# Designing a minibinder around an exposed arginine on a DUF4286 family protein

The most distinctive feature of this site is an arginine that stands on a target helix and offers a positive charge amid small and greasy neighbors. The target is a DUF4286 family protein from Gammaproteobacteria, and the binder is a minibinder of 72 residues. Both the structures and the verdicts on binding are computed, the verdicts from a predicted interface score; nothing here has been measured.

Target sequence: MVVMSNPVEGREAEYNDWYQNVHLAEVVALPGFRSAQRFRLARSLTERETWPYAAIYEIETEDIDAVLQQLRDAAGSGGLTMSESLATSRAYATIYEEHGSAVTK

Starting binder sequence: QAVKLYMFMYKDENGELELELETNSKNPDILKSFKDMREIFEEEKKKKKDGGDEEAKKIKNKLLDRFILMAI

Modelled complex:
């Protein structure tokens, strides 16, 4: 799962602290999630929309719809700690499936 | 300090589908998202629900997909 988001202007430190120290662990604790890592925009190779931060979650499942439903239920039931430092107007979230084997050196 | 975002959908005493949305946030983006979710709910509710519980679940999931973007 690829998530790209923005901090609220002036609240970047609060956003980064919450995301790294609270949010990643809560999402990874959901059934089907295996790990997560955060990334900061280093360079843009496009003139298209960019986000200053990304998080990539590893999912392992035989039923991706069940994992999505777990995420829905957690979000809707107050199972995730929220932060007002997250700017929600431009958030991006997409789930991809593997399509071929990993290629390594 | 803790942000409360709460969504609960249920059937009232008359069997009518109802939506409860609560927040302690003053963030305009969150408040707009809740307004948009209320409008989506009222529009979907007006459609005939021949499937009953399955239609209610589809409405709930449509709202939760929008709710997730405030959480992740």

The arginine is the target's Arg72. In the starting model, the binder's second helix covers it with Asn61, Leu64, Asp65 and Ile68, and Asp65 forms a salt bridge with it. Further along, Phe67 lies on the target's Ala75 and Gly76. The binder's N-terminal segment runs past the target's Met82, Ser83 and Glu84. This design is the first template.

## The second helix over Arg72

The first variant carries Leu64Gln. Leu64 sits in helix 2 with its side chain against the target's Arg72. The mutation is predicted to leave the binder's grip on the target much as it was, so the template stays. Gln64 still rests on Arg72, though the hydrogen bond from the binder's Asn61 to the target's Gln69 disappears. Glutamine is close to leucine in size, which probably helps it cover the same surface.

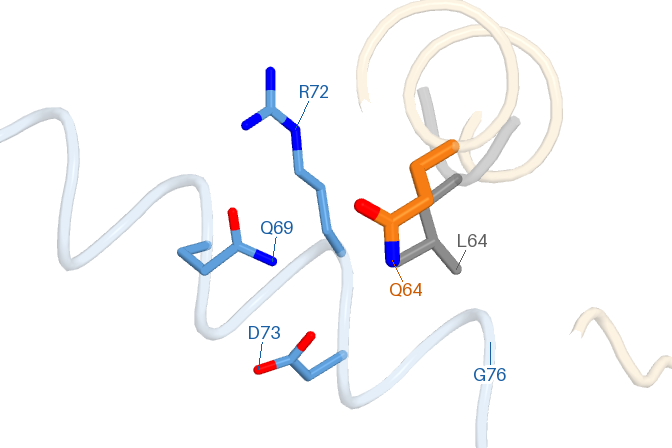
Leu64Gln beside the target's Gln69, Arg72, Asp73 and Gly76, with the old side chain in gray, the new one in orange and the target's residues in blue. Dashes in these pictures mark polar contacts in a single prediction; the text counts only contacts that most of the models share.

One turn along the same helix, Ile68Glu replaces a greasy side chain that contacts the target's Leu71 and Arg72. As far as predicted binding goes, the mutation is detrimental, and the template is kept. The model does not place Glu68 reliably. A likely reason is that a charged group is a poor substitute for isoleucine beside Leu71, even with an arginine nearby.

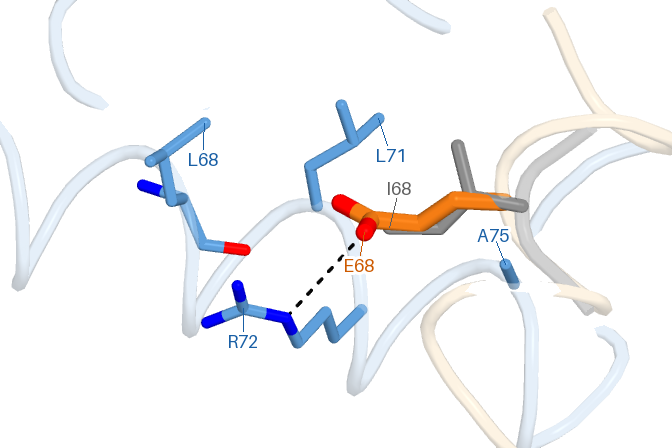
Ile68Glu near the target's Leu68, Leu71, Arg72 and Ala75.

Leu64His/Ile72Val pairs the Arg72-facing position with the binder's last-but-two residue's neighbor chain end. There, Ile72 packs against the target's Val3 and His23, and its backbone hydrogen-bonds to Tyr19. Modeling suggests that the double variant loses affinity for the target, so the template stands. Neither new side chain has a dependable position, and the pair does not show which mutation does the harm.

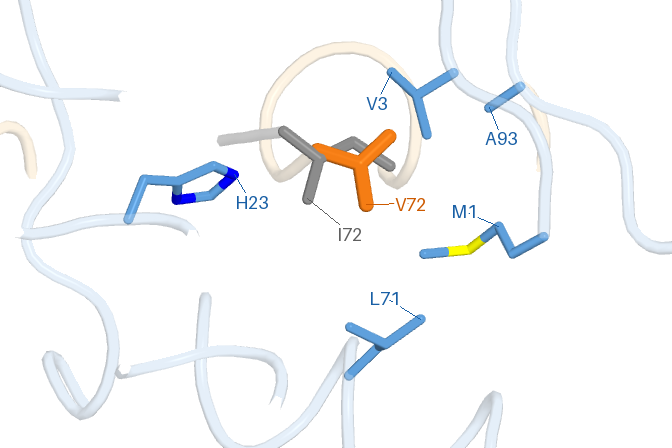
Ile72Val near the target's Met1, Val3, His23, Leu71 and Ala93.

## The loop by Glu84 and the strand beside it

Asn24Ser lies in a binder loop, where Asn24 only grazes the target's Glu84. Per the model, the mutation probably does not alter affinity, and the template is unchanged. Ser24 makes no lasting contact with the target. Little was touching here to begin with, so little seems to be lost.

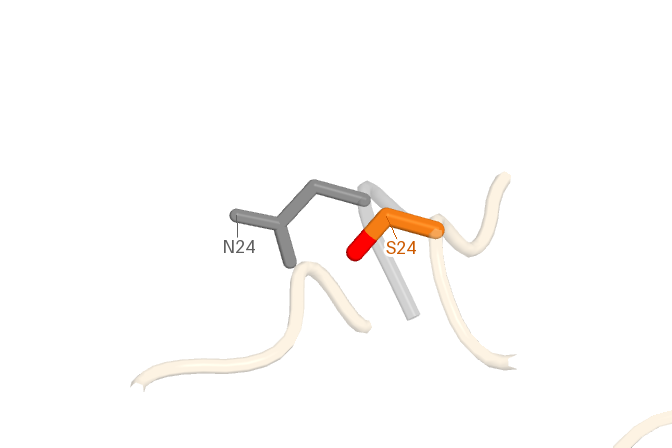
Asn24Ser in the binder loop, with no target residue close enough to be drawn.

Val3Ile/Ser25Tyr/Asp29Thr spans three segments. Val3 packs on the target's Met82, Ser83 and Glu84, Ser25 hydrogen-bonds to Glu84, and Asp29 lies at the margin of Thr88 and Ser89. With all three mutations made, binding is predicted to be compromised, and the template is retained. None of the new side chains settles into a trustworthy position, so the contacts neither explain the loss nor assign it to one mutation.

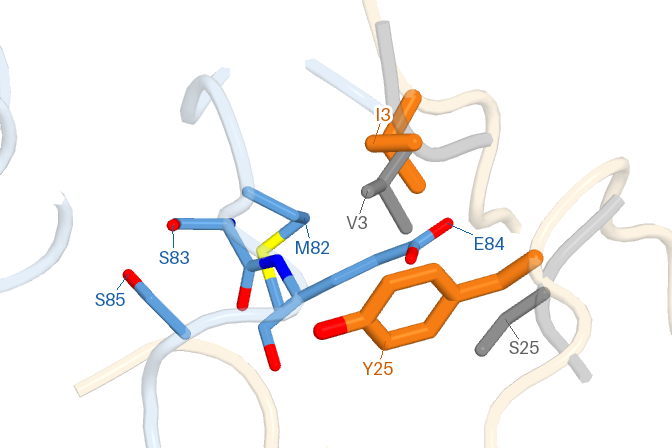
Val3Ile and Ser25Tyr near the target's Met82, Ser83, Glu84 and Ser85.

Ser25Gly/Ile30Val/Leu69Ile removes the side chain that hydrogen-bonds to the target's Glu84 and trims or reshapes two greasy ones. Ile30 lightly meets Thr88, and Leu69 lightly meets Thr88, Ala91 and Ala93. According to the structural model, the combination leaves predicted binding essentially unaffected; the template does not change. The new positions are uncertain. The two greasy replacements are conservative, which may be why the set is tolerated, though opposing effects could also cancel.

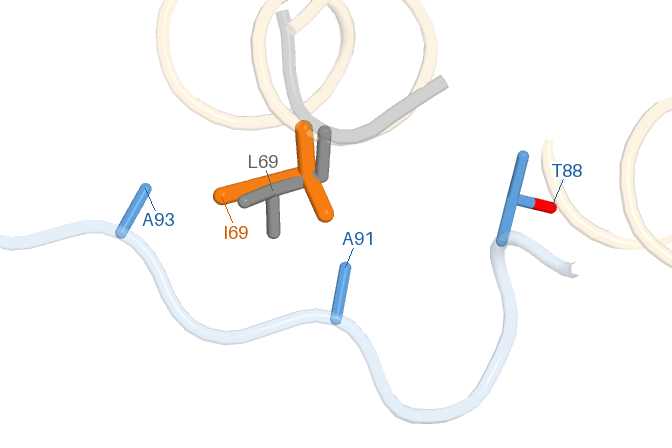
Leu69Ile near the target's Thr88, Ala91 and Ala93.

## Ring, chain and strand contacts along helix 2

Leu64Phe returns to the side chain resting on the target's Arg72 and swaps it for an aromatic ring. The binder's predicted grip on the target is loosened, and the template stays in place. The model gives no firm position for Phe64. The ring's greater bulk may suit this spot poorly.

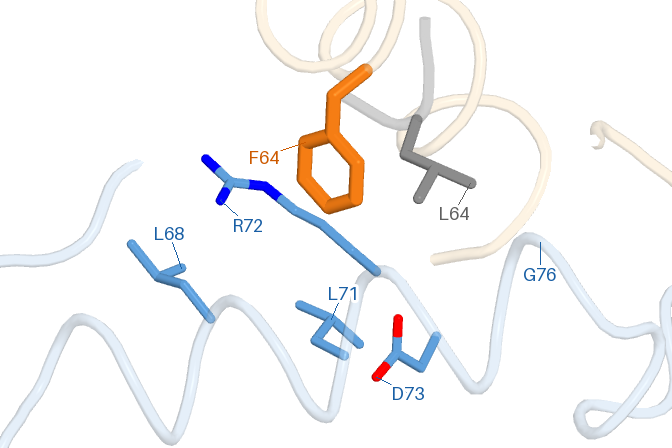
Leu64Phe near the target's Leu68, Leu71, Arg72, Asp73 and Gly76.

Leu69Met alters a helix 2 residue that makes only slight contact with the target's Thr88, Ala91 and Ala93. As far as predicted binding goes, this mutation is about neutral, and the template remains. Met69 now packs on Ala91, Tyr92 and Ala93. The longer, flexible side chain reaches more of the strand, but that extra contact brings no clear predicted gain.

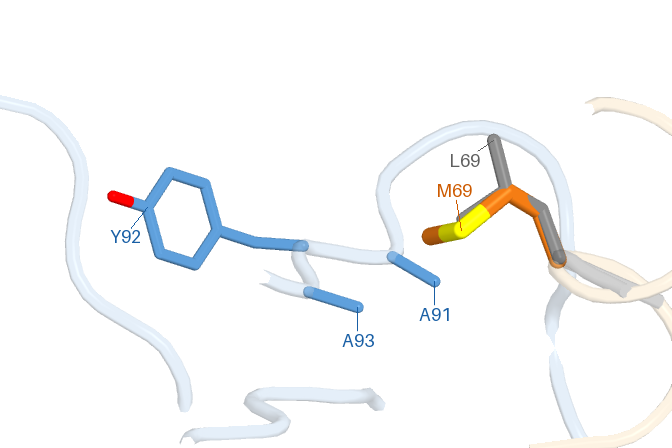
Leu69Met near the target's Ala91, Tyr92 and Ala93.

## The N-terminal segment and the alanine surface

Val3Tyr/Phe67Leu changes both ends of the interface. Val3 lies on the target's Met82, Ser83 and Glu84, while Phe67 covers Ala75 and Gly76. Modeling suggests that this variant gains a large amount of affinity, and it becomes the new template. Tyr3 keeps its three neighbors and adds a backbone-to-backbone hydrogen bond with Met82; Leu67 still packs on Ala75. The binder's Gln1 also gains contacts with the target's Glu14 and Glu84. Tyrosine's larger aromatic surface may contribute, but the two mutations are not separated.

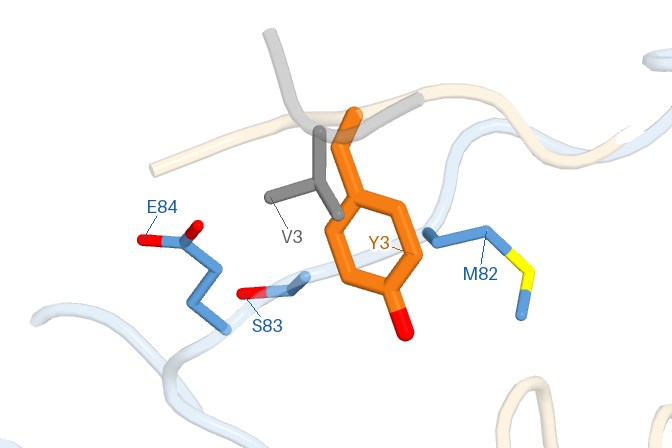
Val3Tyr against the target's Met82, Ser83 and Glu84.

Leu64Phe is now tried on the new template, where Leu64 again packs on the target's Arg72. Per the model, the mutation probably lowers affinity, and the template is kept. Phe64 does stay on Arg72, but the binder's Asn61 loses its contacts with Gln69 and Arg72. The bulkier ring may be disturbing its neighbor.

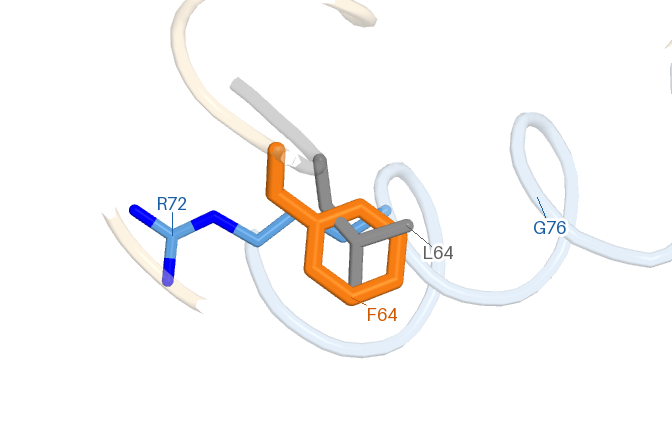
Leu64Phe on the new template, near the target's Arg72 and Gly76.

Asn61Asp tests that neighbor directly. Asn61 hydrogen-bonds to the target's Gln69 and packs on Arg72. If this mutation were made, predicted binding would probably be improved, so the variant becomes the template. Asp61 gives up the bond to Gln69 and forms a salt bridge with Arg72. A negative charge facing a positive one is the likely source of the gain, although the binder's own positively charged Lys57 now also lies near Arg72.

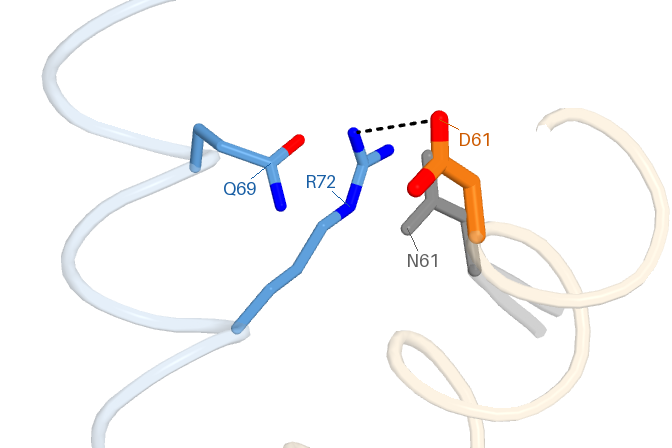
Asn61Asp facing the target's Gln69 and Arg72.

Gln1Asn shortens the binder's first side chain. Gln1 is held by a backbone-to-backbone hydrogen bond with the target's Glu84. According to the structural model, the mutation decreases predicted binding, and the template stays. Yet Asn1 keeps that bond, packs on Glu84 and adds a backbone hydrogen bond to Glu14. The listed contacts do not explain the loss.

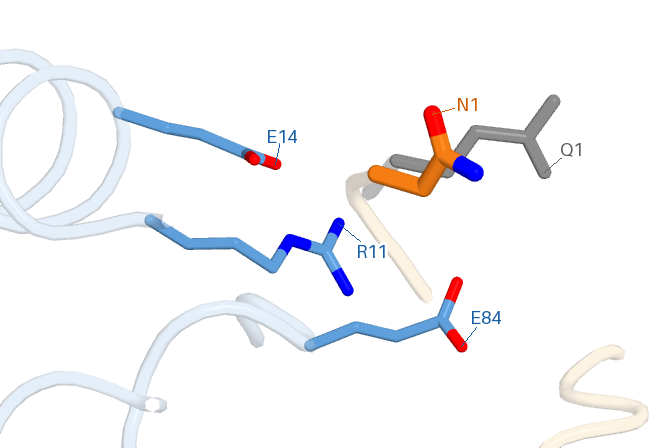
Gln1Asn near the target's Arg11, Glu14 and Glu84.

Leu67Ser takes the leucine that packs on the target's Ala75 and makes it small and polar. The binder's predicted grip is loosened severely, and the template is not replaced. Ser67 has only faint contact with Ala75 and Met82. The loss of greasy surface against the alanine is a reasonable explanation.

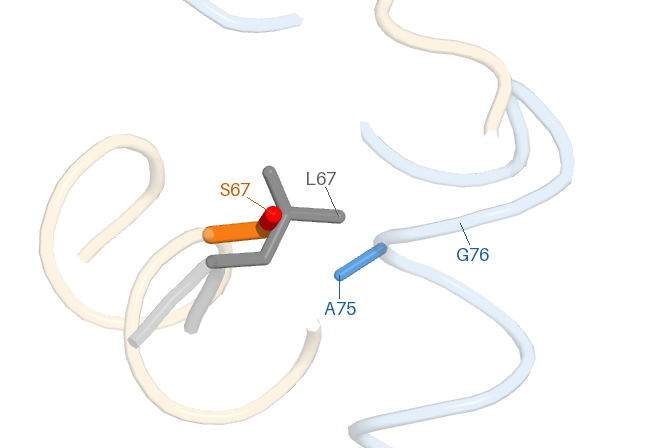
Leu67Ser near the target's Ala75 and Gly76.

Gln1Asn/Ala2Tyr/Ala71Ser brings back the first-residue mutation with two others. Gln1 has its backbone bond with the target's Glu84, Ala2 skims Thr81 and Met82, and Ala71 packs on Met82. As far as predicted binding goes, the trio is beneficial and becomes the template. Tyr2 now covers Trp18, Val22, Thr81, Met82 and Ser83, Ser71 stays on Met82, and Asn1 is left with marginal contacts. The broad aromatic side chain at position 2 is a plausible contributor, but no variant isolates it.

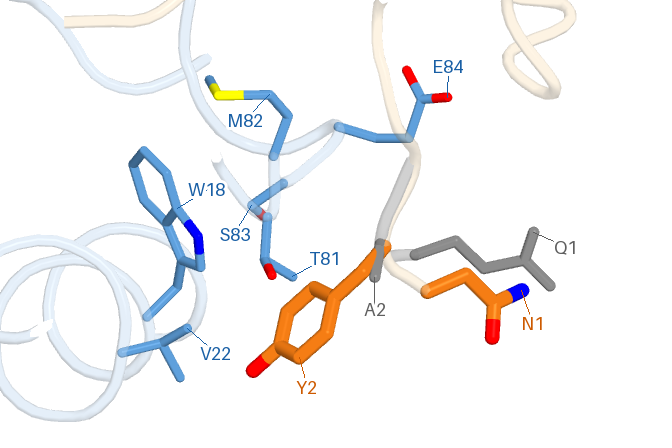
Gln1Asn and Ala2Tyr near the target's Trp18, Val22, Thr81, Met82, Ser83 and Glu84.

Ile68Val/Ser71Thr makes two modest changes in helix 2. Ile68 packs on the target's Leu71 and Arg72, and Ser71 on Met82. Modeling suggests that the variant roughly retains its affinity, so the template is unchanged. Val68 and Thr71 keep those neighbors, and the backbone of Thr71 also hydrogen-bonds to His23. Similar size and greasiness at position 68 probably help.

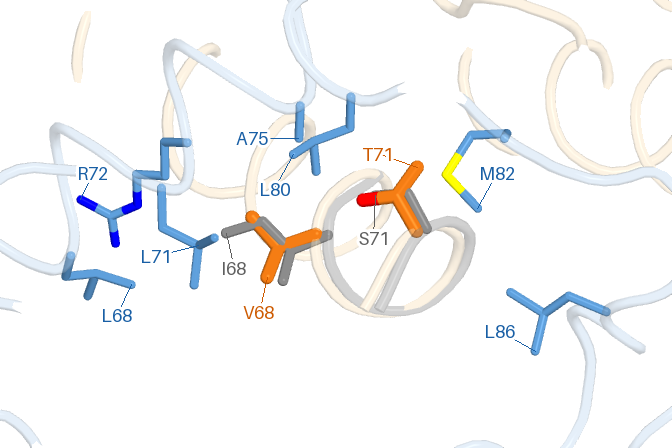
Ile68Val and Ser71Thr near the target's Leu68, Leu71, Arg72, Ala75, Leu80, Met82 and Leu86.

Tyr3Ile/Leu64Glu/Met70Ser removes an aromatic side chain from the target's Met82, Ser83 and Glu84, a greasy one from Arg72, and another that lightly meets Met82, Leu86 and Thr88. Per the model, the combination probably lowers affinity sharply, and the template stays. Ile3 keeps Tyr3's listed contacts, and Glu64 still packs on Arg72 but sits near the like-charged Asp73. Tyr2 loses its hold on Met82 and Ser83. Which mutation matters most is unresolved.

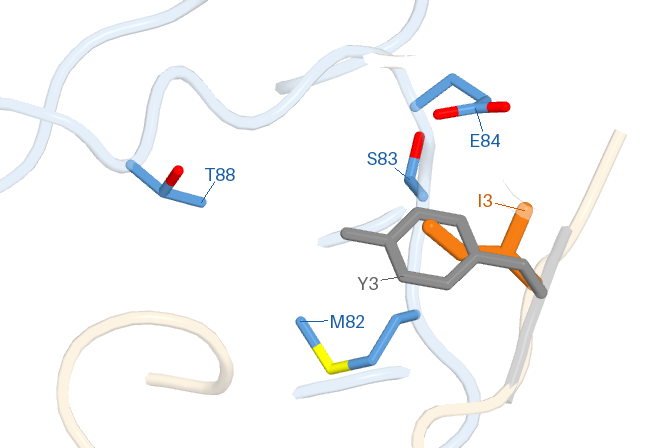
Tyr3Ile near the target's Met82, Ser83, Glu84 and Thr88.

Tyr2Asn/Tyr3Val/Tyr6Lys strips three tyrosines from the N-terminal segment. Tyr2 covers the target's Trp18, Val22, Thr81, Met82 and Ser83; Tyr3 covers Met82, Ser83 and Glu84; Tyr6 packs on Ser77 and Gly78. If these mutations were made, predicted binding would probably be badly compromised, and the template is kept. Asn2 retains only slight contact with Thr81 and Met82, Val3 loses Ser83, and Lys6 keeps its neighbors. The loss of aromatic surface is a likely factor, shared among the three.

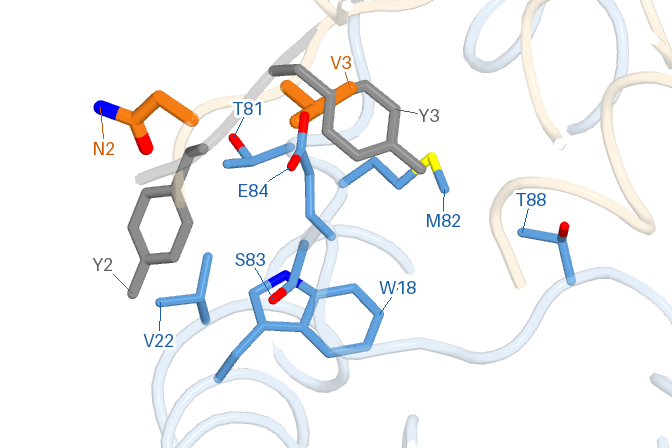
Tyr2Asn and Tyr3Val near the target's Trp18, Val22, Thr81, Met82, Ser83, Glu84 and Thr88.

The best design overall is therefore the Gln1Asn/Ala2Tyr/Ala71Ser variant, which also carries Val3Tyr, Phe67Leu and Asn61Asp. It is predicted to bind far better than the starting design.

Final binder sequence: NYYKLYMFMYKDENGELELELETNSKNPDILKSFKDMREIFEEEKKKKKDGGDEEAKKIKDKLLDRLILMSI

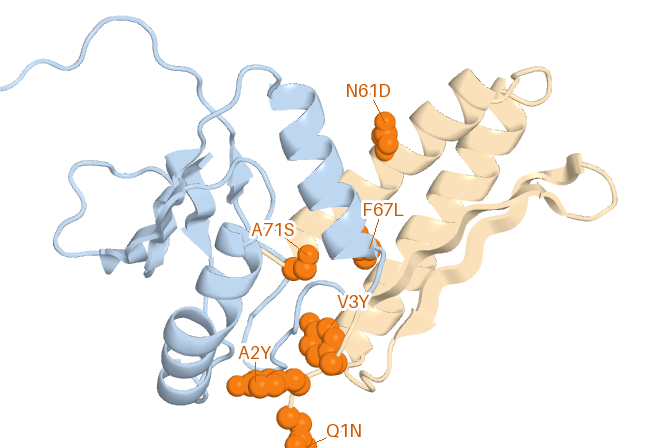
The whole final complex, with the target in pale blue, the binder in pale orange and the side chains that differ from the start as orange spheres.

## What this target wants from a binder

Around the target's Arg72, the predictions favor acid at binder position 61, where the single mutation to aspartate helps, alongside the existing Asp65. They do not favor acid everywhere nearby: glutamate at 68 is harmful, while isoleucine or valine appears suitable. At 64, leucine and glutamine are comparable in the starting design, phenylalanine is unfavorable in two templates, and histidine and glutamate appear only in losing combinations.

Against Ala75, the predictions favor a greasy side chain at 67, and leucine is strongly preferred to serine. Whether leucine beats the original phenylalanine is not settled. Position 71 seems content with small residues, while 69 tolerates leucine, methionine and probably isoleucine.

Along Met82 and Ser83, the predictions favor tyrosines at 2 and 3, though every test of them comes in combination. Asparagine at position 1 hurts alone yet sits in the best design, so restoring glutamine there is a sensible next check. The clearest things to avoid are a charge at 68, a small polar residue at 67 and a bulky ring at 64.